Scientist: The target is a Pseudomonas short-chain dehydrogenase, or possibly one domain of it: MNGYIPLHSTATEHPVLLIDSSASLVDLLVCADRRVRAIHKLMNSLSCMTARTADESDLFQIADIASLLLSDGVALLDVAQGKALQG

The starting minibinder is: MRELLLREYDRLLDRAEALRELVAALSTYKVSYNRLKRRGEADEEAREELRRAEERVAEAFRRVREA

Predicted structure:
Amino acid sequence: MNGYIPLHSTATEHPVLLIDSSASLVDLLVCADRRVRAIHKLMNSLSCMTARTADESDLFQIADIASLLLSDGVALLDVAQGKALQG
Amino acid sequence: MRELLLREYDRLLDRAEALRELVAALSTYKVSYNRLKRRGEADEEAREELRRAEERVAEAFRRVREA
């Protein structure tokens, strides 16, 4: 099966980034984990530093970056859930 | 094996939900911060709104650390 599910994180008129829905459940979860883990580490580091160094505009820009990666991570989890329910 | 994958899915979902809340809290904080700048620091309602948003952000960070 050669199904592709578009990612809407780029907000482009034509989706450019796609999830290959034929990927194994394990591979989908690995990709989701990488994105969620990266944000998790970033936010944990940020929470240790916010009282002394973070500017409010930096926090907002970092939140925007986190939103992009998280959107992709959740999309991967949704595909994984759908694949698991089919089996 | 299926049970193992379902546990991993649940773990990732829990972490993603904590991060979603943090992102939402930061978005609310941004709105409150900009409103206070626009209205001026003497505006008691805007200051209280910002204080509540700061508390939500702090709680969201705690949840992320625990996830």

Where does it sit?

Colleague: Its two helices lie against a helical surface of the target. The first runs from the target's L25 and L29, past H40 and M43, to E56 and F60, while the second meets H40, M43 and S47. All structures and binding effects here, however plausible, are computed rather than measured.

Scientist: Take R to I at position 20, in the binder's first helix, where R rests on the target's V74. What is the expected outcome?

Colleague: Probably unchanged binding. I only grazes the target's L70 and V74, so a hydrophobic side chain seems to find little extra to grip. We keep the starting design.

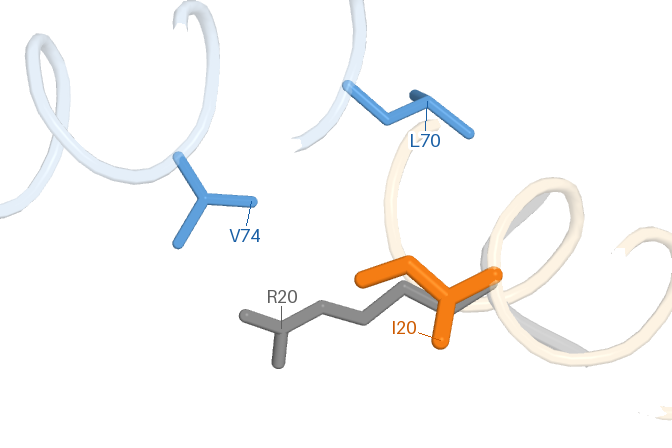
R to I at position 20 near the target's L70 and V74, with the old side chain gray, the new one orange and target residues blue. These views use one predicted model apiece and draw its polar contacts as dashes; the text goes by what most predictions agree on, which may be fewer bonds.

Scientist: What happens with E to R at position 54, in the second helix? That E has no steady contact with the target.

Colleague: Predicted binding goes up sharply, making this the best design so far. R has no steady contact either, so the interface doesn't explain the gain. The charge reversal might act on the binder's own fold or its overall charge.

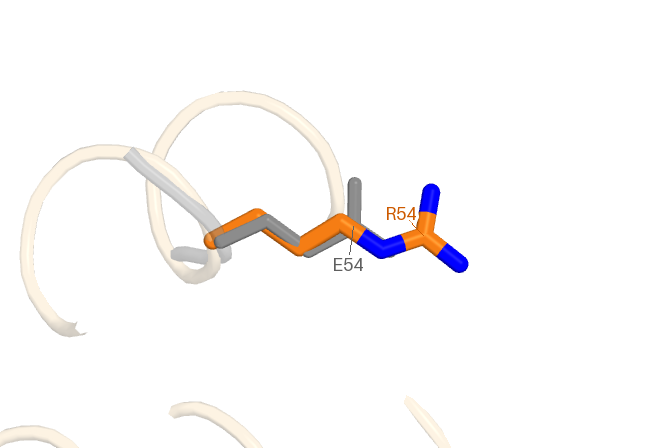
E to R at position 54, with no target residue close enough to draw.

Scientist: The binder's Y29 hydrogen-bonds to the target's E56 and lies against both it and F60. Would swapping in Y to K at position 29 improve our hit?

Colleague: No, it is a large predicted setback, and no reliable bound arrangement emerges. K could in principle pair with E56, but a charged tip may be poorly suited to the hydrophobic surface beside it.

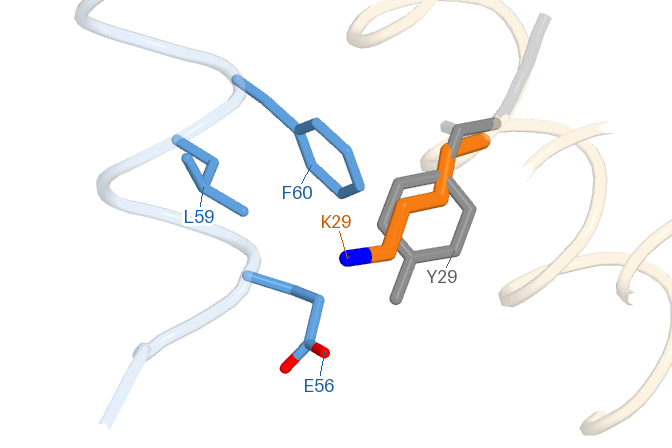
Y to K at position 29, overlaid on the earlier design's pose, with the target's E56, L59 and F60.

Scientist: Characterise V to I at position 64, in the second helix. V has a backbone hydrogen bond with the target's H40.

Colleague: Neutral: modelled binding is essentially unaltered. I keeps that bond and also reaches the target's M43. The extra carbon apparently fits without adding much, so V stays.

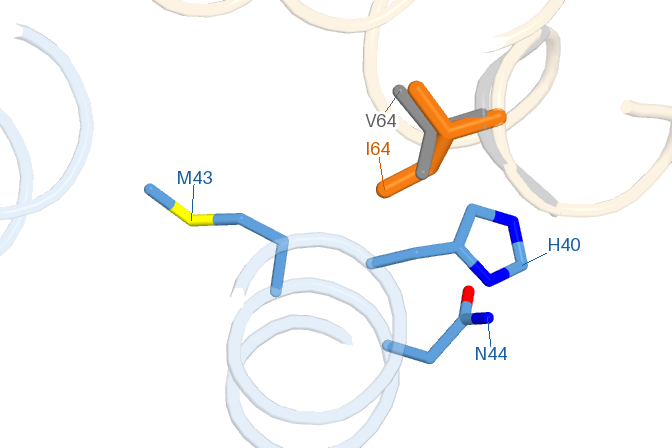
V to I at position 64, with the target's H40, M43 and N44.

Scientist: Nearby, the binder's F61 covers the target's M43, L46 and S47. What should we expect from F to S at position 61?

Colleague: Probably diminished binding. S just brushes S47 and loses the other two. A small polar group presumably leaves bare the hydrophobic patch that the ring shields from water.

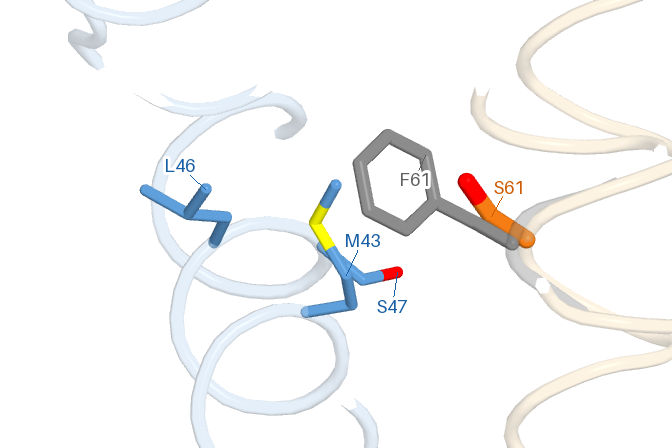
F to S at position 61, with the target's M43, L46 and S47.

Scientist: What happens with L to T at position 19? This first-helix L nestles among the target's I39, H40, M43 and L70.

Colleague: Binding likely falls steeply, and the mutant has no dependable placement on the target. T is shorter and carries a hydroxyl, so it probably underfills a largely hydrophobic pocket at the centre of the site.

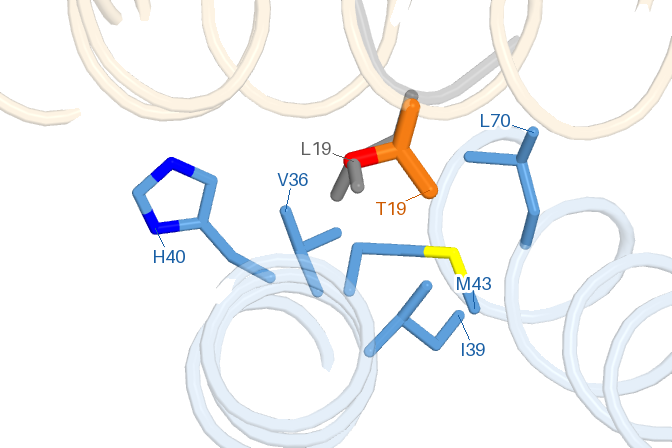
L to T at position 19, with the target's V36, I39, H40, M43 and L70.

Scientist: One turn along, the binder's L22 leans on the target's M43. Would L to M at position 22 be an improvement?

Colleague: No, the prediction is a major setback. M still meets M43, so the contacts don't account for it. Perhaps the branched shape of L fits better than a longer, more flexible chain.

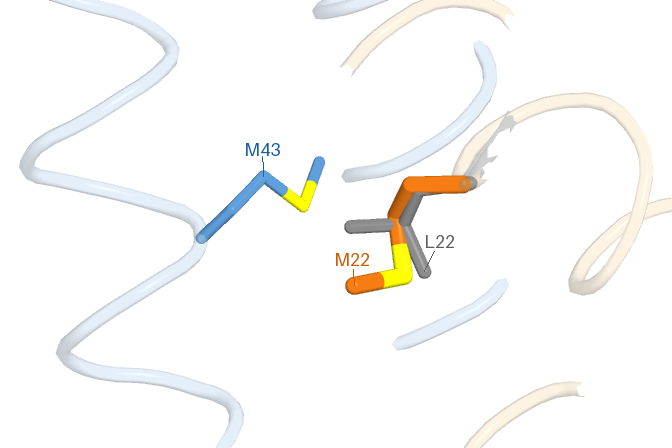
L to M at position 22, with the target's M43.

Scientist: How would you characterise R to G at position 65? In the best design so far, this R near the binder's end lightly touches the target's N44, S47 and C48.

Colleague: Unfavourable: predicted binding suffers. G retains only a faint contact with N44. Those light contacts may add up, or the flexibility of G may fray the end of the helix.

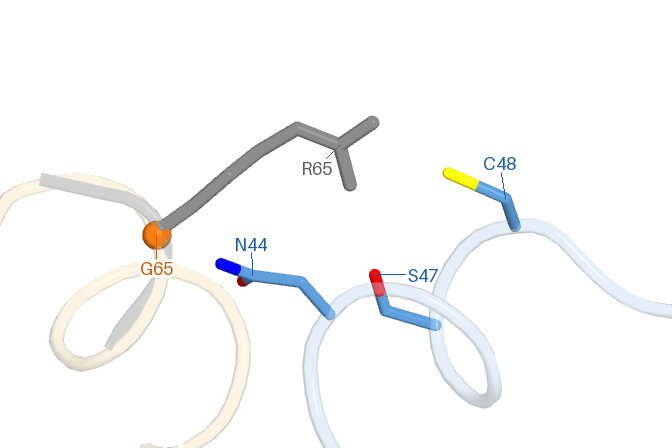
R to G at position 65, with the target's N44, S47 and C48.

Scientist: Back to the binder's V64 and its backbone bond with the target's H40. What is expected of V to R at position 64?

Colleague: Probably much weaker binding. R lies against the target's H40 and M43 and hydrogen-bonds to N44, but the backbone bond goes. Elsewhere, the binder's L26 gains the target's M43 and its Y29 gains L59, while its L19 loses M43 and its E8 moves away from the target's like-charged D33. Since I fits here, I suspect the long, charged R shifts the binder and disturbs the central packing.

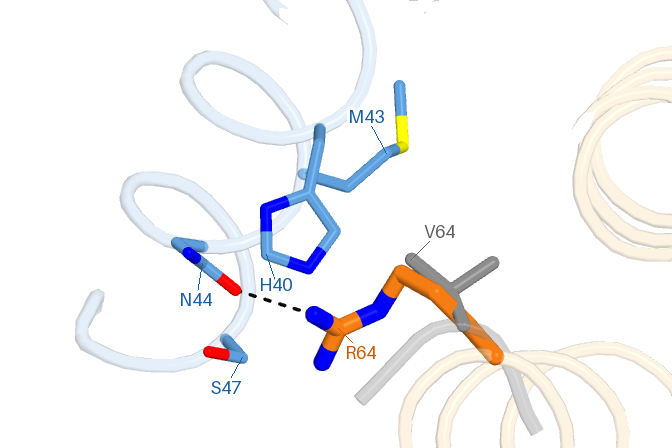
V to R at position 64, with the target's H40, M43, N44 and S47.

Scientist: Near the start of the first helix, L5 sits against the target's L25, V26 and L29. What happens with L to G at position 5?

Colleague: Binding likely drops a long way, with no convincing complex predicted. G has no side chain to cover that hydrophobic cluster and tends to destabilise helices, so this end probably loses its anchor.

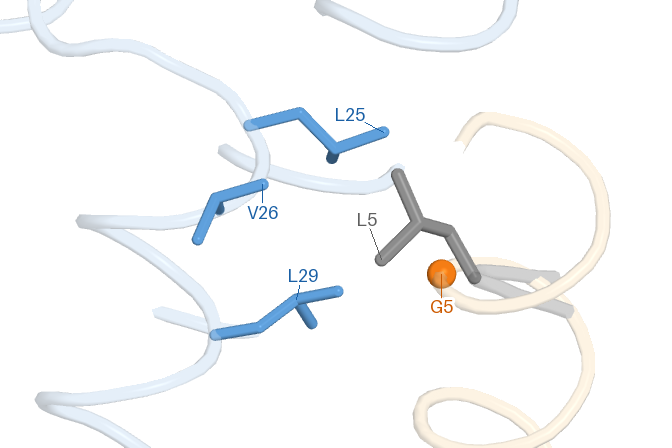
L to G at position 5, with the target's L25, V26 and L29.

Scientist: The binder's R20 now rests on the target's L70 and V74. Would swapping in R to E at position 20 improve our hit?

Colleague: Yes, a predicted improvement, and it becomes the best design so far, together with R54. E touches only L70 and forms no salt bridge with the target, so the contacts give no explanation. Because uncharged I makes little difference here, the negative charge itself may help, possibly through the binder's own nearby arginines.

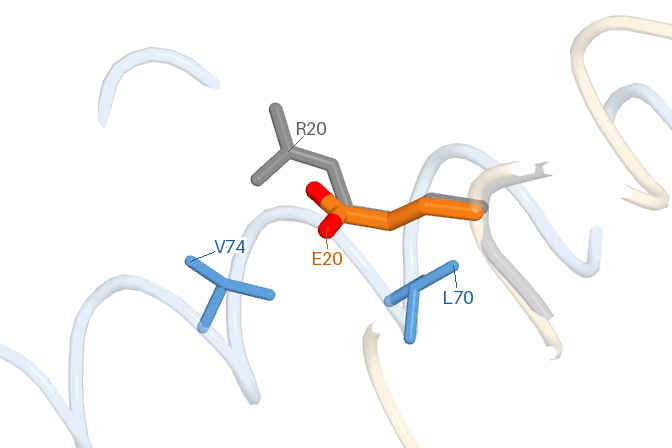
R to E at position 20, with the target's L70 and V74.

Scientist: Characterise L to T at position 12. That first-helix L contacts the target's D33 and L77.

Colleague: Neutral: computed binding hardly moves, so L stays. T hydrogen-bonds to D33, keeps L77 and adds the target's V36. The binder's L13 and A16 also settle against L77 and V36, respectively. With a polar partner at hand, the hydroxyl may make up for the lost bulk.

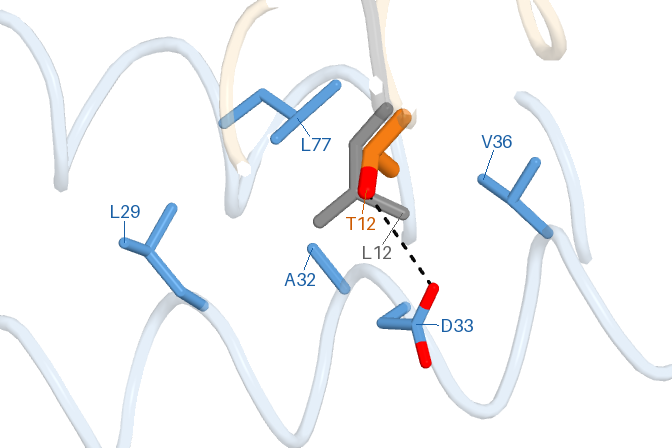
L to T at position 12, with the target's L29, A32, D33, V36 and L77.

Scientist: The binder's K30 lies along the target's F60. What is the expected outcome of K to E at position 30?

Colleague: Probably greatly diminished binding, although E still contacts F60. The target's D64 is nearby and E56 is on the same helix, so a plausible cause is repulsion from an already acidic surface.

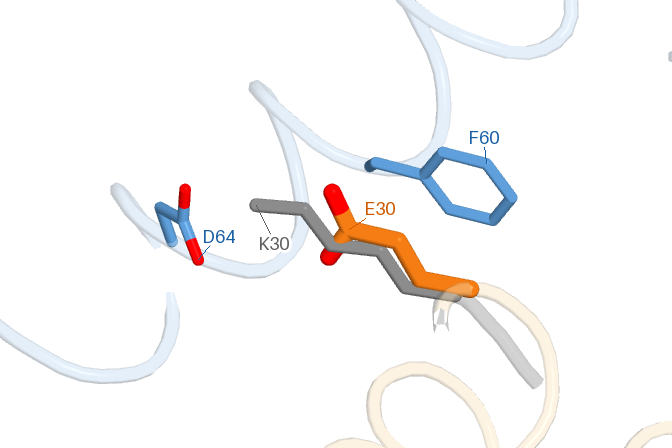
K to E at position 30, with the target's F60 and D64.

Scientist: At the binder's tip, R2 touches the target's A84 and hydrogen-bonds to its backbone. What happens with R to F at position 2?

Colleague: Binding likely goes down heavily, and the mutant cannot be placed with confidence. The ring of F cannot donate that hydrogen bond, which may help pin the binder to the end of the target's helix.

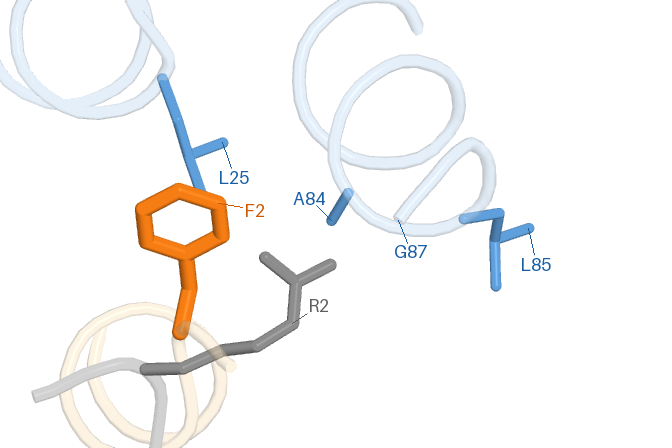
R to F at position 2, with the target's L25, A84, L85 and G87.

Scientist: The binder's Y29 currently hydrogen-bonds to the target's E56 and contacts E56, L59 and F60. Would Y to Q at position 29 improve things?

Colleague: No, it is predicted to be a lateral change, and we keep Y. Q preserves the bond to E56 and the contact with F60, though not L59. Set beside the K mutant, this suggests that an uncharged hydrogen-bond donor matters more than the ring.

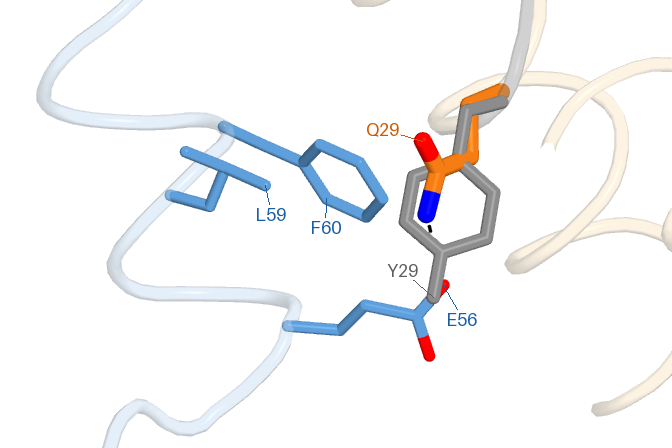
Y to Q at position 29, with the target's E56, L59 and F60.

Scientist: How would you characterise L to V at position 13, where the binder only skims the target's L77?

Colleague: Neutral: expected binding is about the same, so L remains. V skims L77 too, and the binder's L12 picks up the target's V36. Position 13 seems too peripheral for a modest trim to matter.

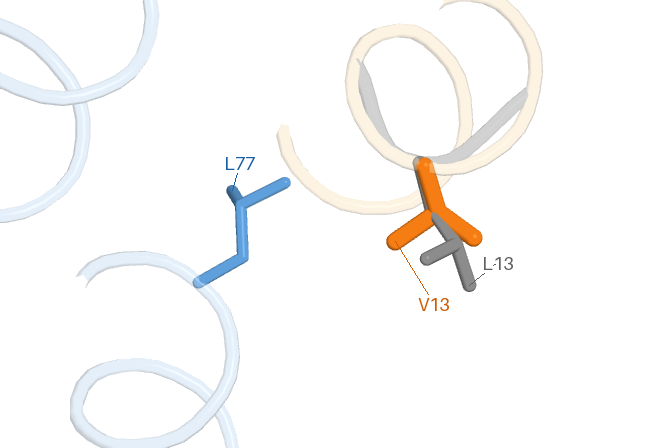
L to V at position 13, with the target's L77.

Scientist: The binder's Y9 spans the target's L29, L77 and Q81. What do you expect from Y to T at position 9?

Colleague: Probably unchanged binding, so this replacement is not carried forward. T keeps L29 and Q81 but loses L77. The binder's L13 moves onto L77, and its L6 meets the target's A84 and L85, so neighbours may compensate for the missing ring.

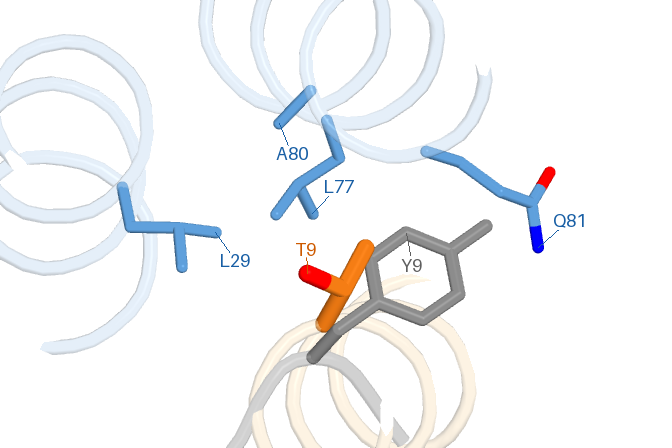
Y to T at position 9, with the target's L29, L77, A80 and Q81.

Scientist: Which design is best overall?

Colleague: The one with E to R at position 54 and R to E at position 20. It is predicted to bind far better than the start, with a confidently modelled interface: MRELLLREYDRLLDRAEALEELVAALSTYKVSYNRLKRRGEADEEAREELRRARERVAEAFRRVREA

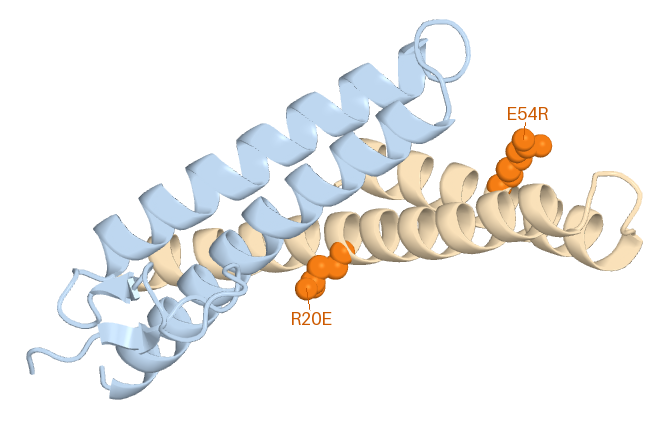
The final complex, with the target pale blue, the binder pale orange and the side chains that differ from the start as orange spheres.

Scientist: So what does this target want from a binder?

Colleague: The predictions favor hydrophobic anchors on the binder: L5 against the target's L25, V26 and L29, L19 in the pocket around I39, M43 and L70, and L22 and F61 on M43. Binder position 64 suits a compact V or I.

Around those anchors, they favor the binder's R2 bonding to the target's A84 backbone, an uncharged donor such as Y or Q at 29 facing E56, K at 30 beside F60, and R at 65 near S47. R54 and E20 give the predicted gains, though direct contacts explain neither. Binder positions 9, 12 and 13 each tolerate the smaller side chain tried.

The predictions argue against shrinking the anchors at 5, 19 and 61, or even exchanging L for M at 22. They also disfavor F at 2, G at 65, positive charge at 29 or 64, and negative charge at 30.